# Tuning a minibinder against an acylphosphatase

The target is an acylphosphatase from Atopobiaceae, and the starting design is a 66-residue minibinder.

Target sequence: MFGLGRKKSTTTKAKRESRPLEPGTRRLRMRFRGEVQGVGFRWTSQLVADRVGCTGWVRNEDDGSVSMELQGTDDQISAWFGGLSGSYARFPIDYRIDEKEDIEPVEGESGFAVRYR

Starting binder: SNKSEEELEEIFKDFDMAIEMYPGINKRFKELKESGKLTPEIYKEIIQDYKEFFRMFNFLIKELLQ

This is the structural model for those sequences.
């Protein structure tokens, strides 16, 4: 009877803990166009995301648009949009979301980062 | 000032947001300097961040003073 060969694992490092995603977590990839550069949009996005518990990142693009990935539950994402809108109630900006699609969520992500090129 | 209590509360709420932006930029700037990752291109982005903060802050000051 040919027994199982012993599998030799030479990798003994503890598996890095990953936090499972909460059920219903979504990740949106978005592109904002209009008055989105020069108005504190990236930092406002981070502050609101940190407040409501969304993760992801935001970046200025050379064409004047802003790219973003925003991750959270439906409630968190809804709160993020509300918080963003409220942040500009006194300093109005005109923008539109030209791209908005669901993408695969990222496990173990913490925080929301402002990215530079 | 002719502002209602509700209007003043909203303006101060916006000040709190802007006030948090400034130390956030400072922390990022310091981290990049200390890690040696502050390239000329990133430095220009940091300067732009400060310009955006001051633009928003000055706007809120004007709102408060009217």
């Amino acid at each position: 009877m040919f027994g199982l060969g012993r599998k030799k694992s030479t990798t003994t490092k503890a598996k890095r803990e990953s936090r499972p995603l909460e059920p219903g977590t979504r990740r949106l990839r978005m592109r904002f166009r209009g008055e989105v550069q020069g108005v504190g949009f990236r930092w406002t996005s981070q502050l609101v995301a940190d407040r409501v518990g969304c993760t992801g990142w935001v970046r200025n693009e050379d064409d004047g648009s802003v790219s973003m990935e925003l991750q959270g539950t439906d409630d968190q994402i809804s709160a993020w949009f509300g918080g963003l809108s409220g942040s500009y109630a006194r300093f109005p900006i005109d923008y539109r979301i030209d791209e908005k699609e669901d993408i695969e969520p990222v496990e173990g992500e913490s925080g929301f980062a402002v990215r530079y090129r | 000032s002719n502002k209602s209590e509700e209007e003043l509360e909203e303006i101060f709420k916006d000040f709190d947001m802007a006030i948090e932006m400034y130390p956030g930029i400072n922390k990022r700037f310091k981290e990049l300097k200390e890690s040696g990752k502050l390239t000329p291109e990133i430095y220009k982005e940091i300067i732009q961040d400060y310009k955006e903060f001051f633009r928003m802050f000055n706007f809120l000051i004007k709102e408060l003073l009217q």

The site combines a target helix bearing R42, W43 and L47 with loops bearing G38 to G40, R90, F91 and Y116. It offers aromatic surfaces, positive charges and exposed backbone. The binder's first helix lies mainly against target W43 and L47, while its second runs from target Y116 past R42 and the glycine loop to R90 and F91.

All structures and binding effects here are computed, and only experiments could confirm them. Each mutant is made from, and compared with, the best design so far, called the reference.

## 1. M17L/I25S

What follows from putting leucine at position 17 and serine at position 25 of the first helix?

Prediction: The pair is strongly deleterious. In the reference, binder M17 rests on target L47 and binder I25 on target W43, whereas the mutant cannot be placed reliably. Small, polar serine probably covers the tryptophan poorly, though the leucine may contribute too. The starting design remains the reference.

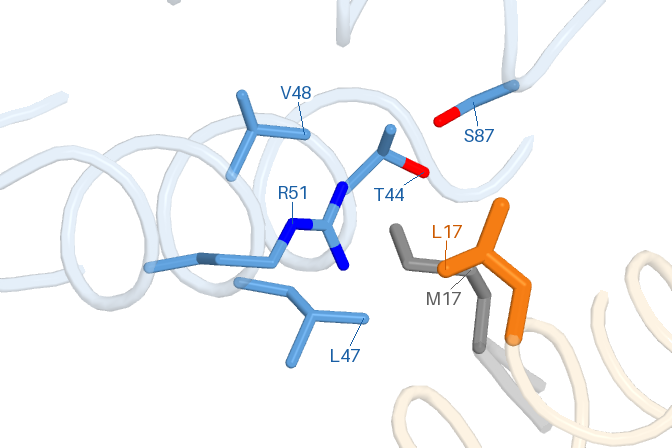
Binder M17L, with the old side chain in gray, the new one in orange and target T44, L47, V48, R51 and S87 in blue. Each close-up shows one of several predicted models, with close polar atoms joined by dashes; some don't hold up in repeat predictions, and the text doesn't count them.

## 2. E52R

How does the second helix respond to a charge reversal at position 52?

Prediction: Modelled binding is much weaker, and the substitution is dropped. Binder E52 hydrogen bonds to the backbone of target G38 and G40; with arginine, no dependable binding mode emerges. Glycine leaves backbone NH groups accessible to a carboxylate, and a bulky, positive hydrogen-bond donor is likely a poor substitute.

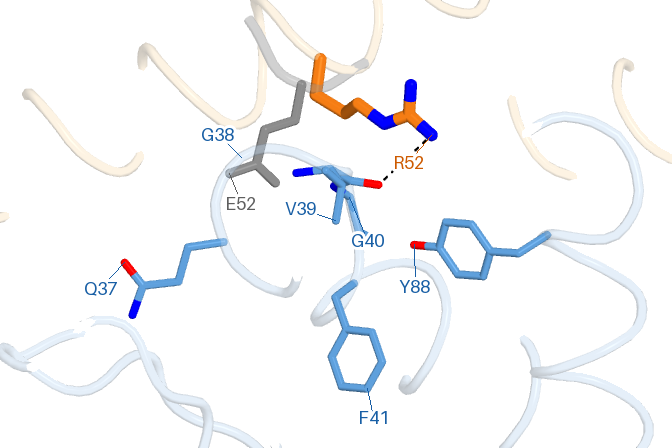
Binder E52R beside target Q37 to F41 and Y88.

## 3. I11D/G24W

What happens when the first helix takes an aspartate at 11 and a tryptophan at 24?

Prediction: This combination is deleterious, so the reference stands. Binder I11 originally leans on target R90, and binder G24 only grazes target W43. The mutant's placement is uncertain. Tryptophan may crowd the target's ring, or aspartate may give up useful nonpolar contact, but the effects cannot be separated.

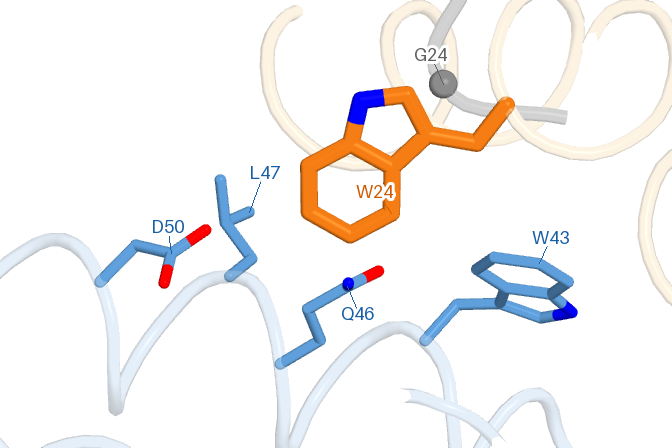
Binder G24W near target W43, Q46, L47 and D50.

## 4. D49E/L60K

What is the effect of lengthening the acid at binder position 49 and placing lysine at 60?

Prediction: Computed binding weakens greatly, and neither substitution is kept. Binder D49 forms a salt bridge with target R42, and both hydrogen bonds to and packs against target W43 and Y116. Binder L60 has no consistent target partner. The mutant finds no convincing fit, perhaps because an extra methylene displaces the carboxylate, although lysine could also disturb the binder's fold.

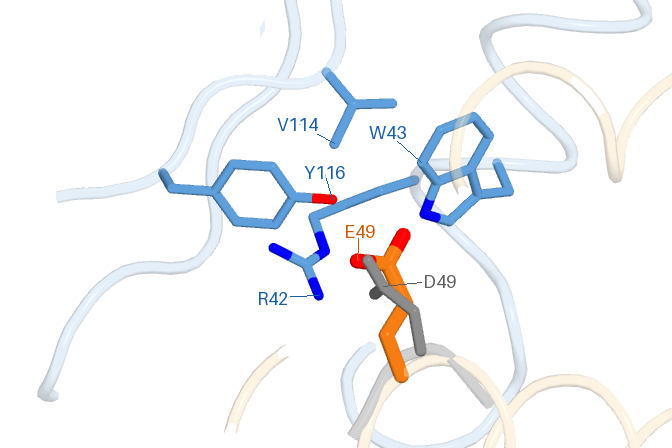
Binder D49E, overlaid on the reference pose, with target R42, W43, V114 and Y116.

## 5. E52K/M56A

How does the binder fare with lysine at 52 and alanine at 56?

Prediction: The mutant is strongly deleterious and is set aside. The reference holds the target's glycine loop through binder E52 and touches target V39 and F91 through binder M56; the mutant has no well-defined position. As with E52R, a positive charge seems ill suited to this loop, though trimming the methionine may add to the cost.

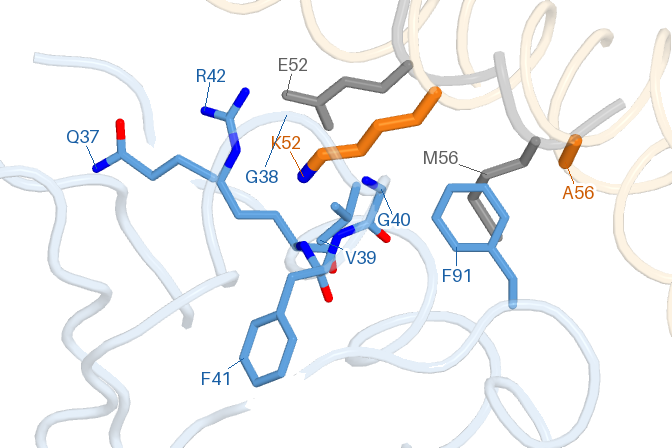
Binder E52K/M56A, overlaid on the reference pose, with target Q37 to R42 and F91.

## 6. I11W

What does a large aromatic side chain do at binder position 11?

Prediction: The substitution is neutral and is not carried forward. Tryptophan lies against target R90, just as isoleucine does. The position apparently has room for a ring, but the added surface finds no new partner.

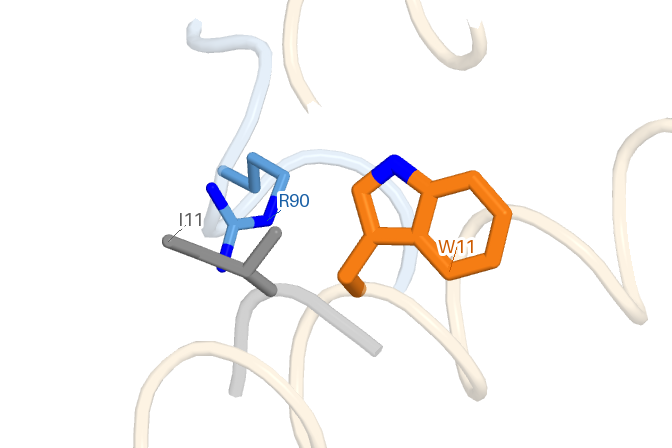
Binder I11W next to target R90.

## 7. E7F/E45R

What if two binder glutamates become phenylalanine and arginine?

Prediction: Weaker binding is expected, leaving the reference unchanged. Binder E7 scarcely reaches target R90, while binder E45 makes a salt bridge with target R42 and rests on target Y116. The mutant does not settle into a reliable complex. Arginine at 45 would face a like charge, a plausible cause that this pair does not isolate.

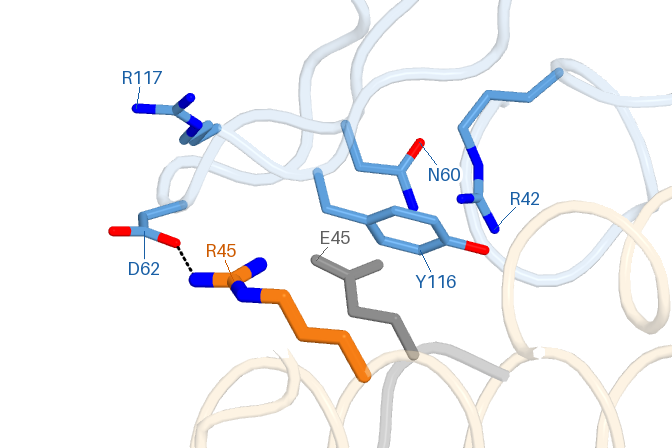
Binder E45R among target R42, N60, D62, Y116 and R117.

## 8. E20Q

What comes of removing the charge at binder position 20?

Prediction: Computed binding is about the same, and E20 stays. Glutamine lies on target L47 as glutamate does, suggesting that this contact depends more on shape than on charge. Elsewhere, binder D14 gains contact with target R90 and binder E45 hydrogen bonds to the backbone of target R117, without a clear net benefit.

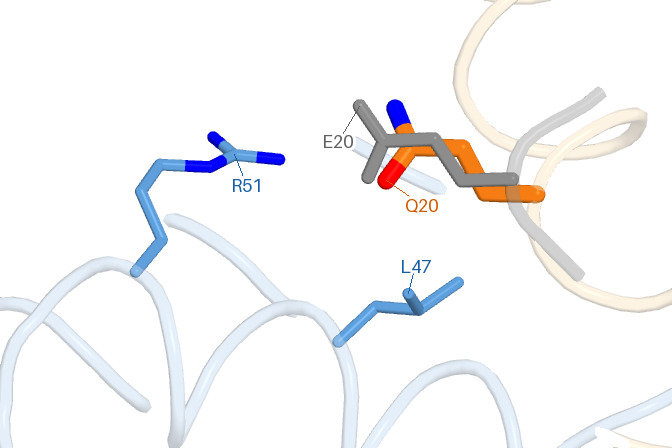
Binder E20Q with target L47 and R51.

## 9. E52D

How does shortening the acid at binder position 52 affect the design?

Prediction: The substitution is beneficial, and this mutant becomes the reference. Aspartate still sits against target G38 and G40 but lacks glutamate's hydrogen bonds to their backbone. Binder E45 gains a hydrogen bond to the backbone of target R117. The local contacts do not explain the improvement; possibly a shorter acid lets the helix seat more comfortably while keeping a negative charge by the loop.

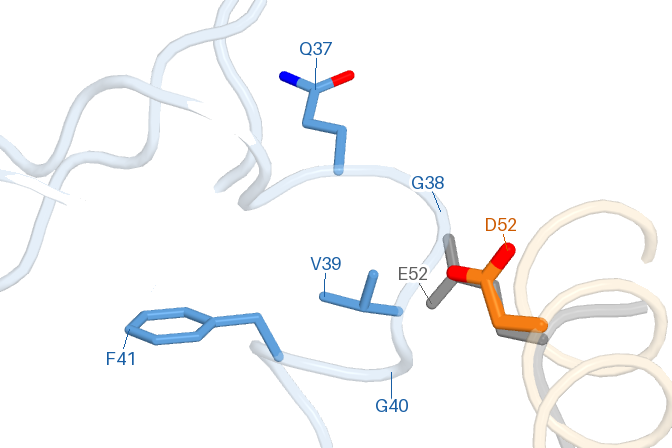
Binder E52D against target Q37, G38, V39, G40 and F41.

## 10. G24A/I46V

What results from adding a methyl group at binder position 24 and removing one at 46?

Prediction: Modelled binding is stronger, and both substitutions are carried forward. Alanine packs against target W43, which glycine hardly reaches, and valine preserves isoleucine's contact with target Y116. A salt bridge that the reference makes between binder D14 and target R90 is lost. Alanine may fill a small gap and steady the helix, but valine could share the credit.

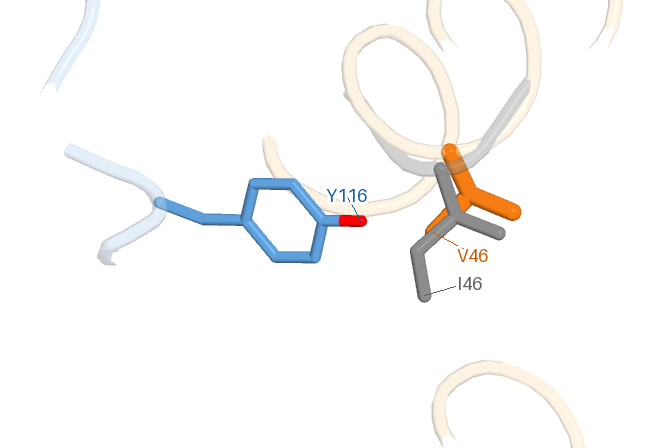
Binder I46V beside target Y116.

## 11. N26T/R28Q

How does the first helix perform with threonine at 26 and glutamine at 28?

Prediction: Together they are beneficial, giving a new reference. Neither residue at 26 consistently meets the target. Glutamine at 28 keeps arginine's packing against target W43 and Y116 and its hydrogen bond to the backbone of target V114. Binder M21 shifts from target G40 to L47, binder E10 loses a salt bridge to target R90, and binder F59 leaves target P92. These contacts offer no clear explanation, though shedding positive charge near an arginine-rich site may help.

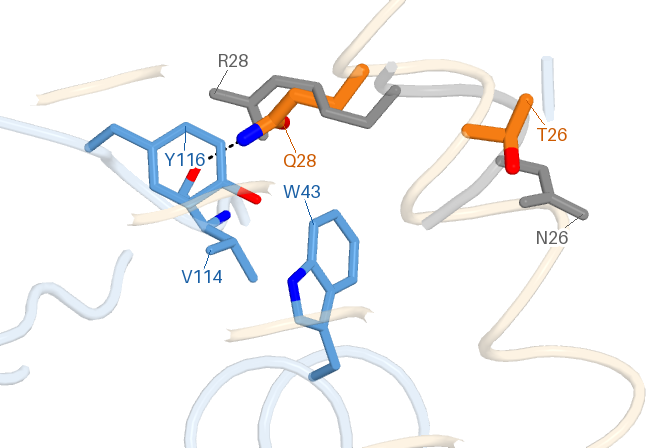
Binder N26T/R28Q with target W43, V114 and Y116.

## 12. I42Q/E63D

What happens with glutamine at 42 and aspartate at 63, toward opposite ends of the second helix?

Prediction: The pair is deleterious and is not adopted. Binder I42 packs against target Y116, whereas glutamine only brushes target Y116 and R117. Either acid at 63 forms a salt bridge with target R90. Lost nonpolar cover on the tyrosine is therefore the likelier cause, although the shorter acid may matter.

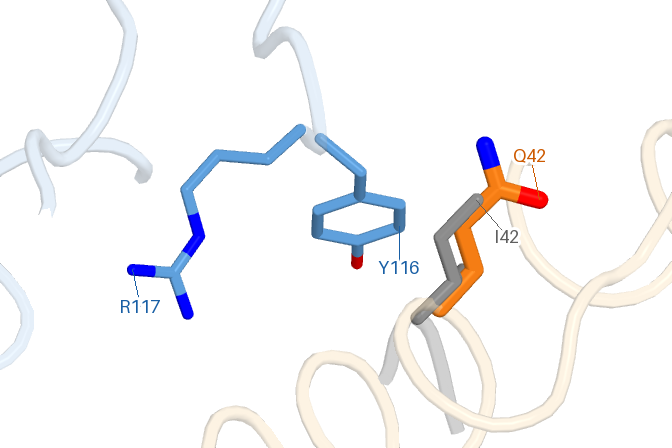
Binder I42Q near target Y116 and R117.

## 13. D49V/M56Y

What do valine at 49 and tyrosine at 56 do to the binder?

Prediction: Far weaker binding is expected, so the reference holds. There, binder D49 links target R42, W43 and Y116, and binder M56 now touches target V39 and Y88. No trustworthy arrangement appears for the mutant. Valine's side chain can form neither the salt bridge nor the hydrogen bonds, and tyrosine may be too bulky; either could be responsible.

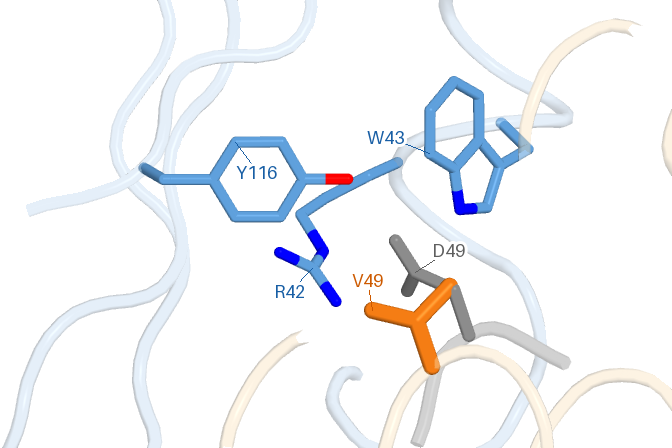
Binder D49V facing target R42, W43 and Y116.

## 14. Q28F/M56L

How does the binder respond to phenylalanine at 28 and leucine at 56?

Prediction: The effect is strongly deleterious, and both are discarded. Phenylalanine retains contact with target W43 and Y116 but loses glutamine's hydrogen bond to the backbone of target V114. Leucine meets target F91 in place of V39 and Y88, and binder M21 loses target L47. The missing hydrogen bond and the shifted packing are both plausible costs.

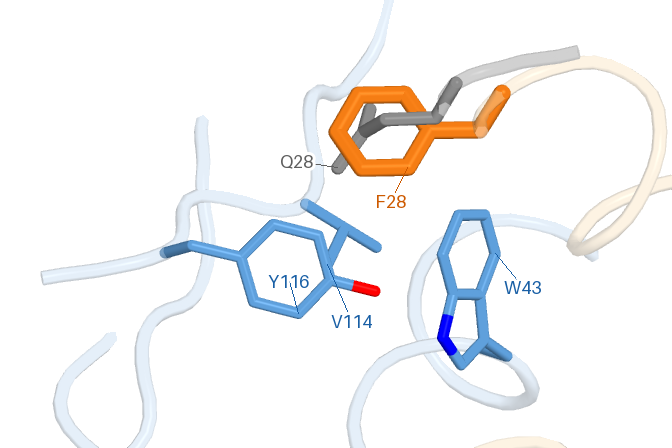
Binder Q28F with target W43, V114 and Y116.

## 15. A24S

What difference does a hydroxyl make at binder position 24?

Prediction: Computed binding is weaker, so alanine stays. Both side chains lie against target W43, so the contacts alone do not account for the result. Serine may pay to bury its hydroxyl against the ring, and it favors a helix less than alanine does.

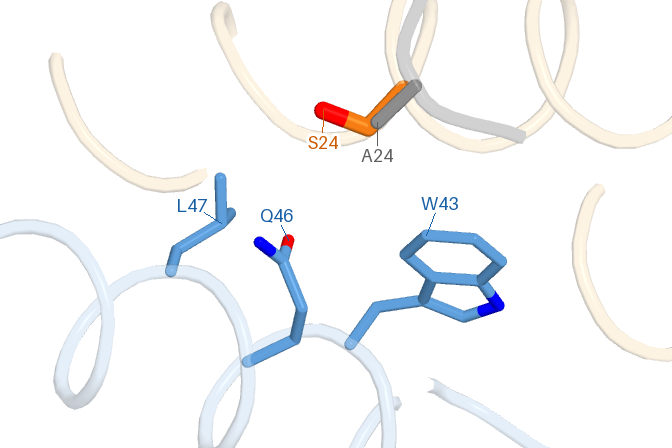
Binder A24S beside target W43, Q46 and L47.

## 16. M17Q/M56I

What if two binder methionines give way to glutamine and isoleucine?

Prediction: This mutant is beneficial and becomes the reference. Position 17 trades packing against target L47 for hydrogen bonds to target R51 and S87. Position 56 trades packing against target V39 and Y88 for a light touch on target V39 and G40. Glutamine's amide can both accept and donate hydrogen bonds, which makes it an appealing explanation, but its contribution is not isolated.

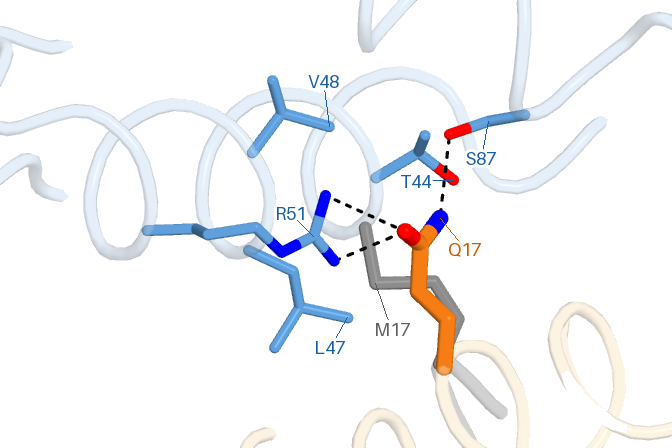
Binder M17Q among target T44, L47, V48, R51 and S87.

## 17. E45I/V46M

What is the effect of isoleucine at 45 and methionine at 46 in the second helix?

Prediction: Modelled binding is much weaker, and the reference is retained. Both positions still touch target Y116, but isoleucine forfeits the salt bridge to target R42 and the hydrogen bond to the backbone of target R117. Binder D49 also stops packing against target Y116, while binder I56 gains target F91. Alongside E7F/E45R, this suggests that the acid at 45 matters, though methionine may also crowd its neighbors.

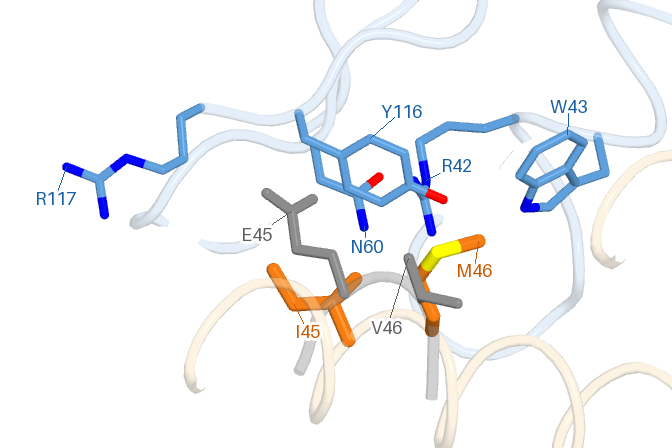
Binder E45I/V46M with target R42, W43, N60, Y116 and R117.

## The resulting design

The best design is mutant 16, which carries M17Q/G24A/N26T/R28Q/I46V/E52D/M56I relative to the start. Its predicted binding is far stronger, and its interface is modelled with confidence.

Final binder: SNKSEEELEEIFKDFDQAIEMYPAITKQFKELKESGKLTPEIYKEVIQDYKDFFRIFNFLIKELLQ

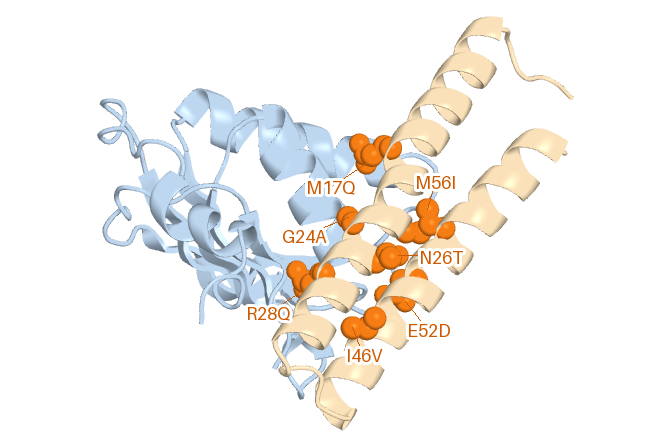
The whole final complex, with the target in pale blue, the binder in pale orange and side chains that differ from the start as orange spheres.

## What this target wants

The predictions favor an acidic second helix. Binder D49 joins target R42, W43 and Y116, binder E45 engages target R42 and the R117 backbone, and binder D52 lies on the glycine loop. The evidence is cleanest at 52, where single substitutions favor aspartate over glutamate and strongly disfavor arginine. Every replacement at 45 or 49 is predicted to be deleterious, though each comes with a second substitution.

Around target W43 and Y116, the favored design supplies nonpolar cover through binder M21, A24, I25, L32, I42 and V46, with alanine preferred to serine at 24. Glutamines at binder positions 17 and 28 add hydrogen bonds, the former to target R51 and S87 and the latter to the backbone of target V114. Target R90 meets the binder's acidic E10 and D14 and nonpolar I11 and F59, while binder R55 reaches target F91 and the G38 backbone. Binder positions 11 and 20 show some latitude.

The predictions argue against positive charge at binder position 52 and, less directly, against giving up the acid at 45 or the aspartate at 49. Paired substitutions also suggest caution with polar residues at 25 or 42 and with aromatic rings at 24, 28 or 56.